Designing a nanobody against an acidic helical surface

How does a binder hold on to a surface crowded with negative charge? That was the problem posed by Tetratricopeptide TPR_2 from Methanomicrobiales. At this mostly helical site, glutamates and aspartates lay among methionines, isoleucines and tyrosines. Covering the hydrophobic groups meant coming close to carboxylates, which are costly to strip of water.

The target sequence was: MFWREIELNPEEPAIWDNLGDCYEMIGESEKAIEAYFRSIELGLEDPEVYMRLADLLISQGDYEESLELFDLIITMTPDDAEVWKVRADILYELSRYSEALESVNTG

The starting nanobody was: EVQLVESGGGLVQAGGSLGLSCSASGLTFSFVNMGWYRQAPGKQREFVARIFIRGNADYADTVKGRFTISRDNAKNTVYLQMNSLKPEDTAVYYCSSLRGLEPEYWGQGTLVTVSS

Folding the sequences together gives this model.
């Protein structure tokens, strides 16, 4: 059980990532977000976890918060054109059209 | 205004298959997770399947291996392919657009009846 592992290893980022996945499976979106943020605060550098968190924020309409994560993701995977495209789509949704165009062109 | 319209429900014999679809409008479809839920007579509405904006999916244990959720962002449509149907799958099936992981908007539902 991941809760028991958290009691024993609260500073291990992978355990918080696993808890976030569990919360996603049971539909607890805010708890999933908190767990993923905790994993990132503890130093997890897995871009897949950043992407899962960003997608969850997008799905909640938290576009500016998601954009901040995409700015971090592009430093990890700068050659991933899909990441740049999603970033542009978020900027477009925020009506930041010049920045959206720059993001598409950079990707 | 968000609108979700289910279709594809009907009567099917046990062991059969049925495909449901749900057309969405009034939202940025590629930015929302989508889900299928069901409610049998006298029971609570229960989770069936969810598809994330990246296309990966989650399923209730009772339908894993039998049901497949998919989405077509070009058509603003989510699908539920139901195979190996059982009488206990009889329910009204609802499409939902999710805020994060939680249902926010609902369709009117489509009845699926599985006869023995």
């Amino acid at each position: 059980m991941f809760w028991r592992e958290i009691e024993l290893n609260p500073e291990e980022p992978a355990i918080w990532d696993n808890l976030g996945d569990c919360y996603e499976m049971i539909g607890e979106s805010e708890k999933a977000i908190e767990a993923y943020f905790r994993s990132i605060e503890l130093g997890l550098e897995d871009p897949e976890v950043y992407m899962r968190l960003a997608d969850l924020l997008i799905s909640q309409g938290d576009y500016e918060e998601s954009l901040e994560l995409f700015d971090l993701i592009i430093t990890m995977t700068p050659d991933d054109a899909e990441v740049w495209k999603v970033r542009a789509d978020i900027l477009y949704e925020l009506s930041r059209y010049s920045e959206a165009l720059e993001s598409v062109n950079t990707g | 205004e968000v609108q979700l319209v289910e279709s594809g429900g009907g009567l099917v014999q046990a062991g059969g298959s049925l495909g449901l679809s749900c057309s969405a409008s009034g939202l940025t479809f590629s930015f929302v997770n989508m889900g299928w839920y069901r409610q049998a007579p006298g029971k609570q509405r229960e989770f069936v399947a969810r598809i994330f904006i990246r296309g990966n999916a989650d399923y209730a244990d009772t339908v894993k291996g039998r049901f497949t959720i998919s989405r077509d962002n070009a058509k603003n449509t989510v699908y539920l392919q139901m195979n190996s149907l059982k009488p206990e799958d009889t329910a009204v099936y609802y499409c939902s657009s999710l805020r994060g992981l939680e249902p926010e908007y609902w369709g009117q539902g489509t009845l699926v009846t599985v006869s023995s």

All structures and outcomes here were predicted by computation, and none was measured. Residues are numbered sequentially along each chain, without an antibody numbering scheme.

At the start, the binder's CDR1 lay near target I58 and S59, its CDR2 near target D55, and its CDR3 near target G27 and Q60. Each variant added mutations to the baseline, meaning the best nanobody up to that point.

1. R54N, in CDR2, was predicted to be damaging. The arginine had formed salt bridges with target E48 and D55 while resting against D55. Asparagine is shorter and neutral, so it probably could not replace that pairing. No reliable binding pose emerged, and the baseline stood.

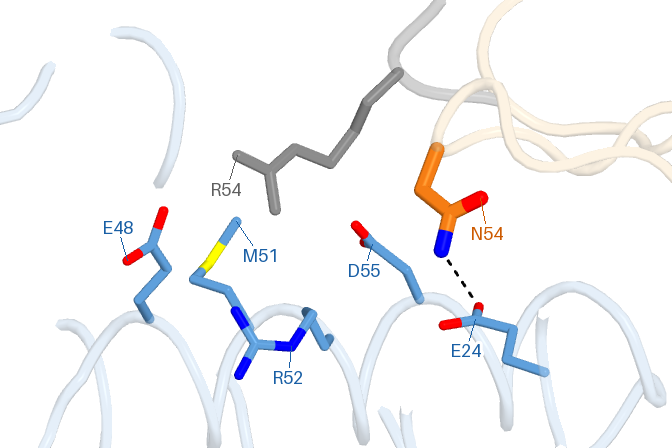
R54N is shown near target E48, M51 and D55, with the old side chain gray, the new one orange and target residues blue. These views use one predicted model apiece and draw its polar contacts as dashes; the description keeps to bonds found in a majority of the models.

2. With R50N, R54D and L101N together, predicted affinity decreased. Binder R50 had only grazed the target, but L101 had packed against target G27 and S29, and position 54 now offered an acid to two acids. Repulsion was a plausible cause, although the pose was uncertain and the three effects could not be separated.

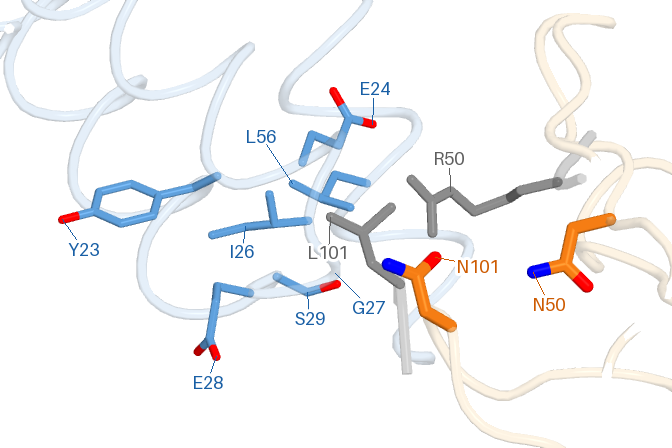
L101N and R50N appear with target E24, G27, S29 and L56.

3. E102T, in CDR3, was predicted to be tolerated. The glutamate had just brushed target G27, and threonine found no lasting partner. Binder R54 also lost its salt bridge to target E48, suggesting that this particular bridge was dispensable here. With no net gain, the mutation was not kept.

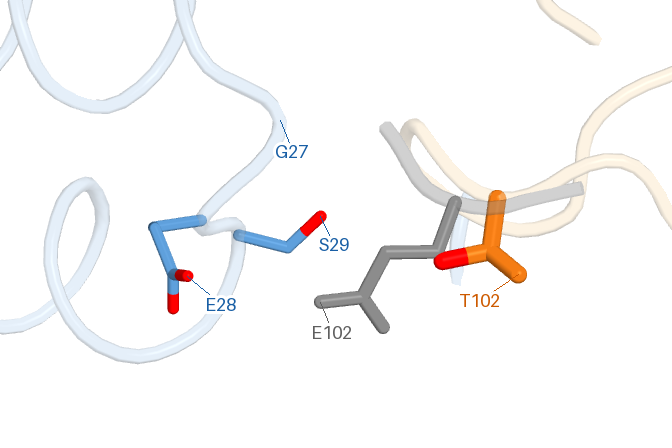
E102T is drawn beside target G27, E28 and S29.

4. Combining T28K, R54G and G100R decreased predicted affinity. Binder T28 had been peripheral, whereas R54 had supplied salt bridges and G100 a backbone hydrogen bond to target S59. Removing the first arginine or crowding the glycine's place with a new one could each have hurt, but the complex was too uncertain to tell.

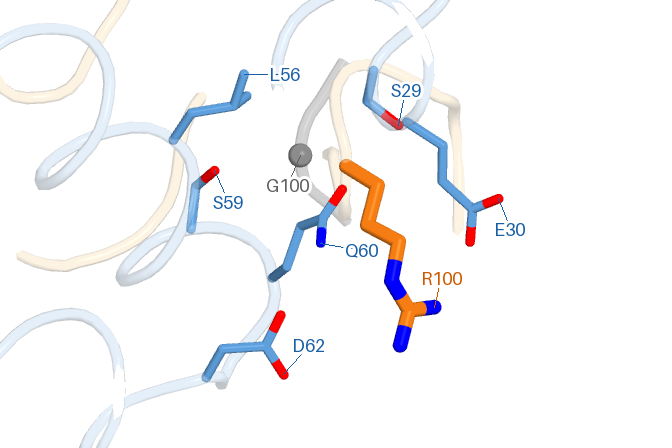
G100R is overlaid on the baseline pose near target L56, S59 and Q60.

5. The variant carrying R50T, R99F and L101W was predicted to be damaging. Binder R50 had made little contact, R99 had hydrogen-bonded to the backbone of target Q60, and L101 had lain against target G27 and S29. The two aromatic rings may have fitted poorly, though there was no dependable pose to confirm it.

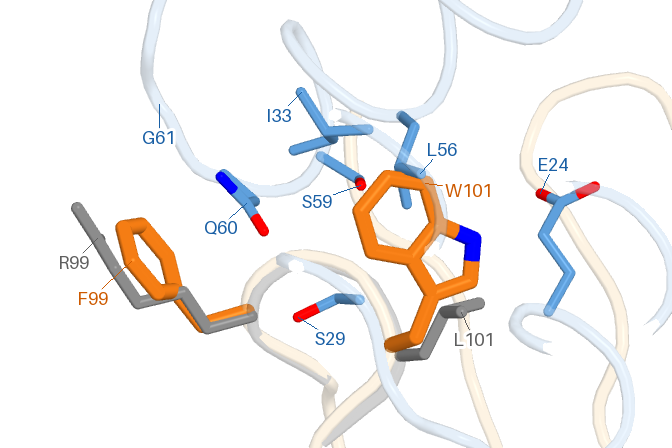
L101W and R99F are overlaid on the baseline pose near target S29, L56 and Q60.

6. Predicted affinity decreased with F31Q, in CDR1. The phenylalanine had nestled among target I58, Y63, D89, I90 and E93. A polar amide was probably a poor substitute for a ring on this partly hydrophobic patch, and the variant could not be placed with confidence.

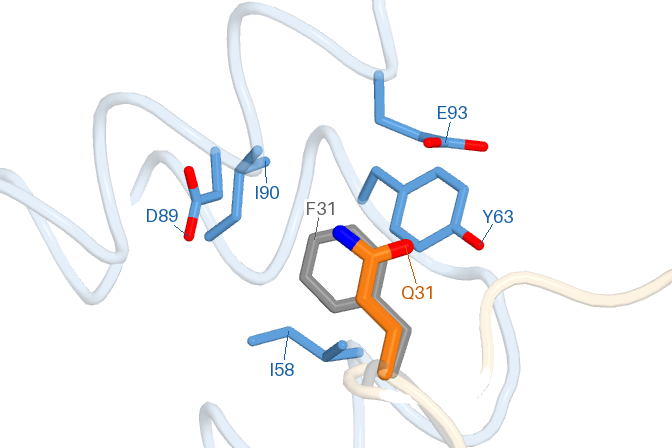
F31Q is overlaid on the baseline pose among target I58, Y63, D89, I90 and E93.

7. The charge reversal E102R was predicted to be damaging. A cation might seem suited to an acidic target, yet no convincing complex resulted. The glutamate's faint contact with target G27 did not explain this, especially as threonine had been tolerated.

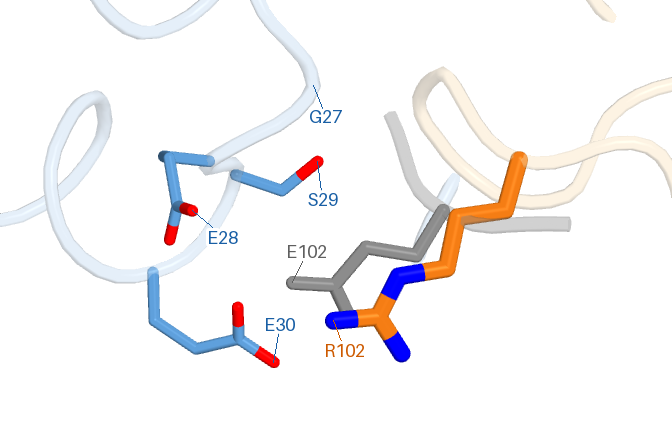
E102R appears beside target G27, E28, S29 and E30.

8. With R50K, F52K and R99K, predicted affinity increased greatly. Binder R50 and F52 had hardly engaged the target, but K50 now hydrogen-bonded to the backbone of target E24, and K52 formed a salt bridge with its side chain. Binder K99 still packed against target Q60, without the arginine's hydrogen bond. The new grip on target E24 was a likely explanation, although no single mutation could be credited. All three entered the baseline.

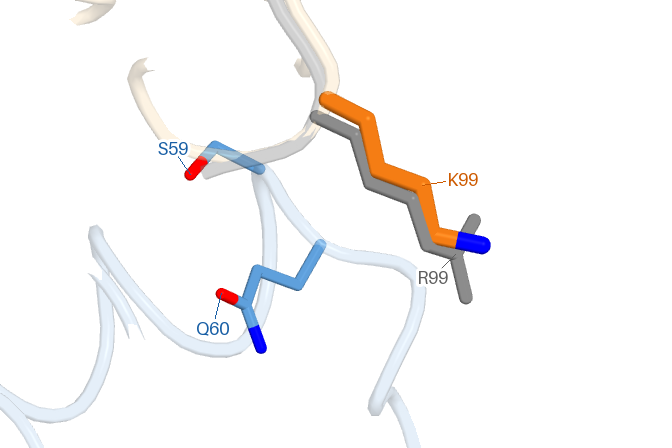
R99K is shown with target S59 and Q60.

9. I53L was predicted to be advantageous and was carried forward. Like isoleucine, leucine lay against target D55 and I58. The gains appeared elsewhere: binder K50 added a hydrogen bond to the backbone of target M25, and binder D58 packed against the same methionine. Moving the side-chain branch outward may have let CDR2 settle more closely.

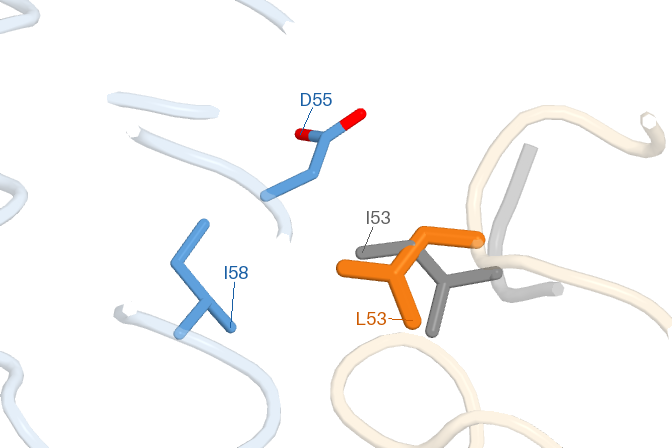
I53L is drawn against target D55 and I58.

10. F31M, D58G and L98N together decreased predicted affinity sharply. They removed the ring that had met target I58, Y63 and I90, took away the side chain resting on target M25, and made a marginally contacting leucine polar. Lost packing was a reasonable guess, but no trustworthy pose was obtained.

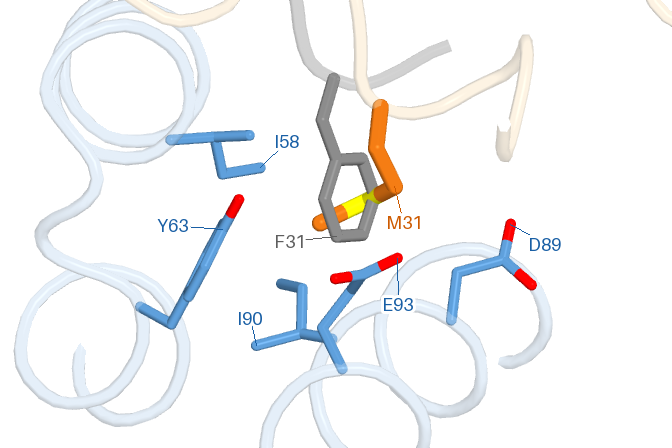
F31M appears among target I58, Y63, D89, I90 and E93.

11. The reversion K99R left predicted affinity about the same. Arginine recovered its hydrogen bond to the backbone of target Q60, while binder R54 lost packing it had acquired against target M51. The baseline kept lysine, but the tie suggested that variant 8 owed its gain mainly to positions 50 and 52, singly or together.

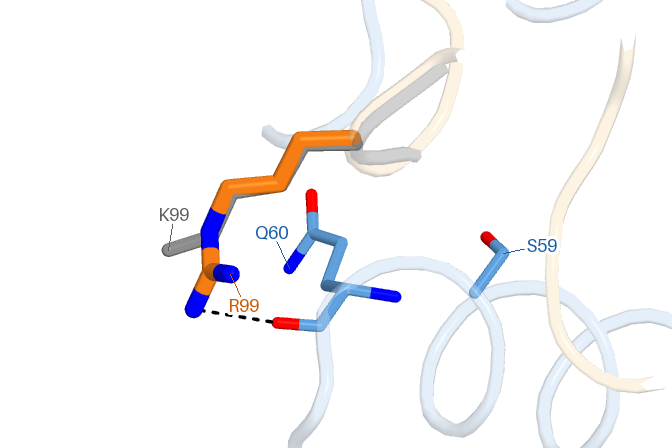
K99R is shown beside target S59 and Q60.

12. T28D, R54Q and K99S were jointly predicted to be highly damaging. Binder D28 brought a negative charge close to target E93, Q54 lost both salt bridges and only skimmed target D55, and S99 gave up the packing on target Q60. Binder F31 also slipped away from target I90. Poorer electrostatics and looser packing probably both contributed.

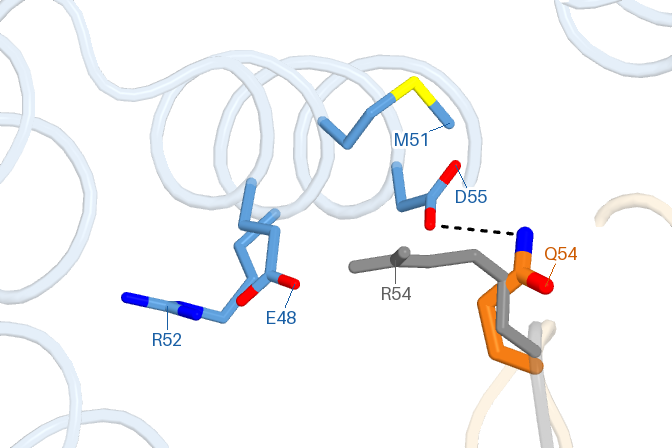
R54Q is drawn with target E48, M51, R52 and D55.

13. L98P produced a large decrease in predicted affinity. The leucine had scarcely reached target S59, so direct contact explained little. Proline restricts the backbone and lacks an amide hydrogen, which may have distorted the base of CDR3, though the bound arrangement remained unresolved.

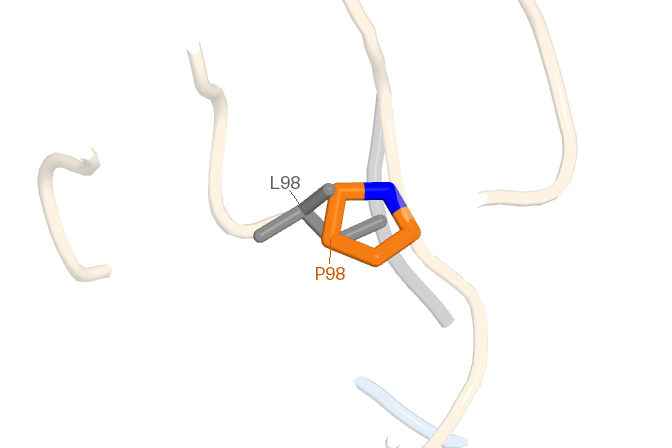
L98P is overlaid on the baseline pose, with no target residue near enough to draw.

14. L53V was predicted to be severely damaging. Valine kept the contact with target D55 but no longer reached target I58, and binder N33 lost its hydrogen bond to target S59. Both isoleucine and leucine had spanned the D55 and I58 pair, so valine was apparently one carbon too small.

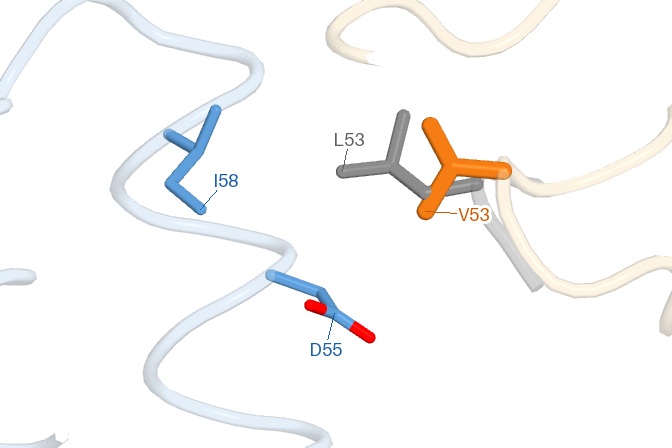
L53V appears with target D55 and I58.

15. Predicted affinity decreased steeply with G100D. Glycine had approached closely enough to bond with target S59, backbone to backbone. Aspartate added bulk and negative charge near an acidic surface, either of which might have prevented that approach, and no clear pose was found.

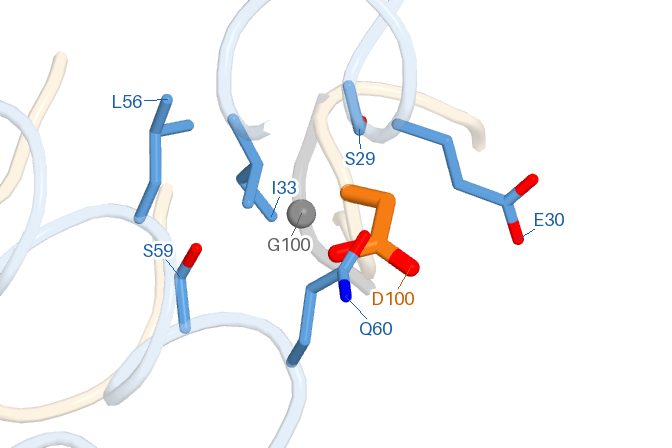
G100D is overlaid on the baseline pose near target E30, L56, S59 and Q60.

16. The combination of K50R, L98T and K99R was predicted to be very damaging. Binder K50 had bonded to the backbones of target E24 and M25, while L98 had hardly met the target, and the new contacts could not be assigned. Since K99R alone had been tolerated, suspicion fell on the other two mutations.

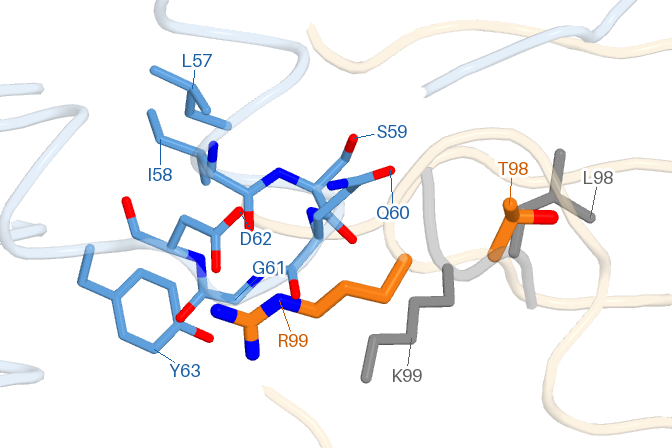
K99R and L98T are overlaid on the baseline pose near target S59, Q60 and G61.

17. With K52Y, R54D and K99Q, predicted affinity decreased greatly. The variant lacked the cations that had paired with target E24, E48 and D55, as well as the lysine lying on target Q60. It had no well-defined pose, plausibly because its charges no longer complemented the site.

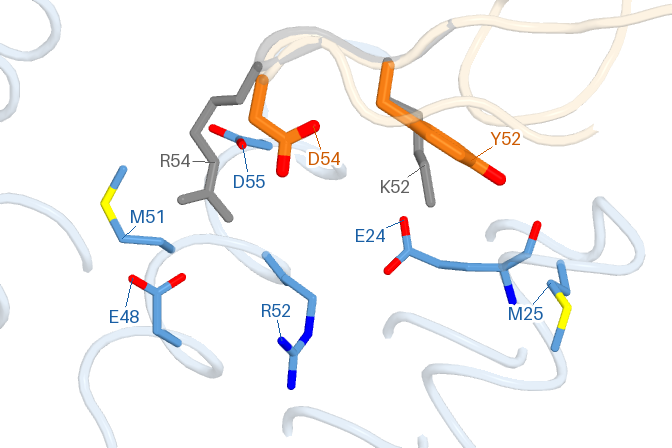
R54D and K52Y are overlaid on the baseline pose near target E24, E48 and D55.

18. L98I was predicted to be strongly damaging. The leucine's slight contact with target S59 did not account for this, and the variant's placement was uncertain. Since isoleucine preserves size and hydrophobicity, this result and the proline one hinted that leucine's shape supported the conformation of CDR3.

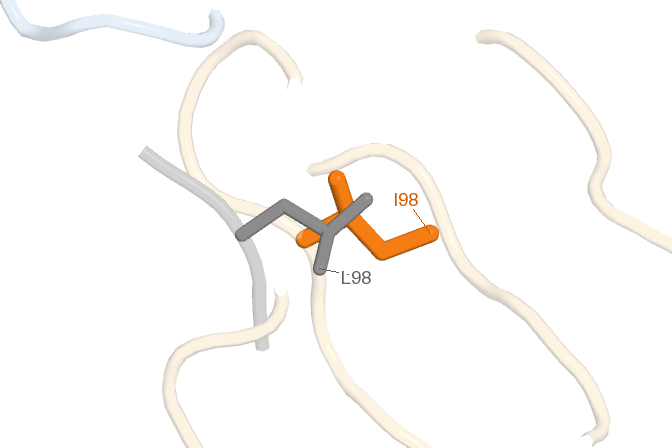
L98I is shown with no target residue within drawing distance.

19. L53W, L98Y and G100K brought a large decrease in predicted affinity. All three added bulk: against target D55 and I58, at the base of CDR3, and at the backbone bond to target S59, respectively. Each position had already been sensitive to a single mutation, and without a credible pose none could be singled out.

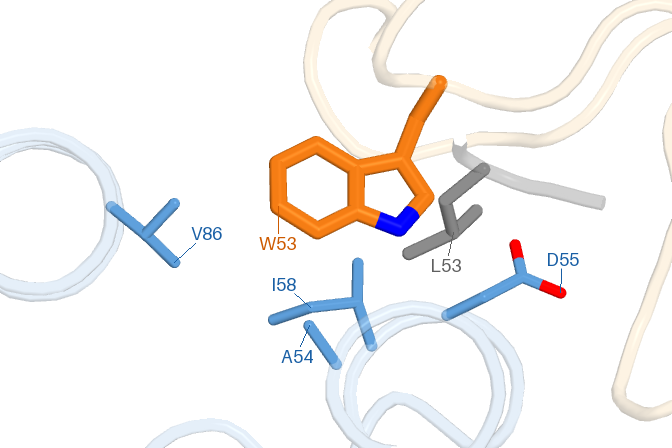
L53W is drawn with target A54, D55, I58 and V86.

The best design overall was variant 9, carrying R50K, F52K, I53L and R99K. Its predicted affinity was far above that of the starting nanobody, and its interface was modelled with moderate confidence.

Its sequence was: EVQLVESGGGLVQAGGSLGLSCSASGLTFSFVNMGWYRQAPGKQREFVAKIKLRGNADYADTVKGRFTISRDNAKNTVYLQMNSLKPEDTAVYYCSSLKGLEPEYWGQGTLVTVSS

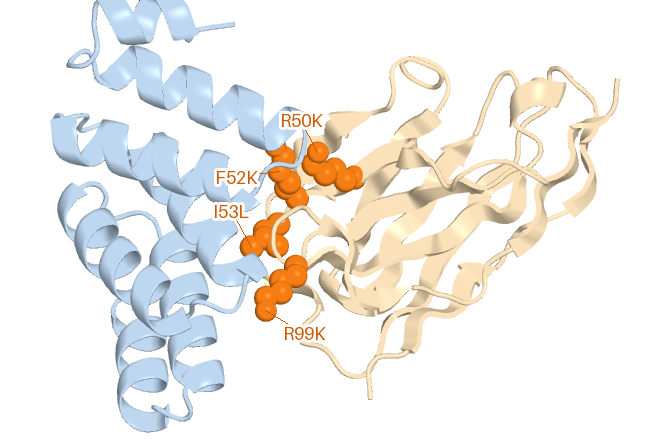
The final complex is shown with the target pale blue, the binder pale orange and the side chains changed by R50K, F52K, I53L and R99K as orange spheres.

So what did this target want from a binder? The predictions favored positive charges placed precisely along CDR2: K50 toward the backbones of target E24 and M25, K52 toward the E24 carboxylate, and R54 toward target D55 and E48. They also favored well-fitted hydrophobic groups, with the ring of binder F31 on target I58, Y63 and I90, and a leucine at 53 reaching target I58. Binder N33 and G100 supplied hydrogen bonds to target S59, binder L101 packed around target S29 and L56, and either lysine or arginine served at 99 against target Q60.

The predictions disfavored neutral or acidic replacements for binder R54, glutamine at 31, a shortened side chain at 53, charged bulk in place of G100, and every tested change to L98, little as it touched the target. Arginine at 102 was disfavored too, so even on this acidic surface, added positive charge appeared useful only where it had a partner within reach.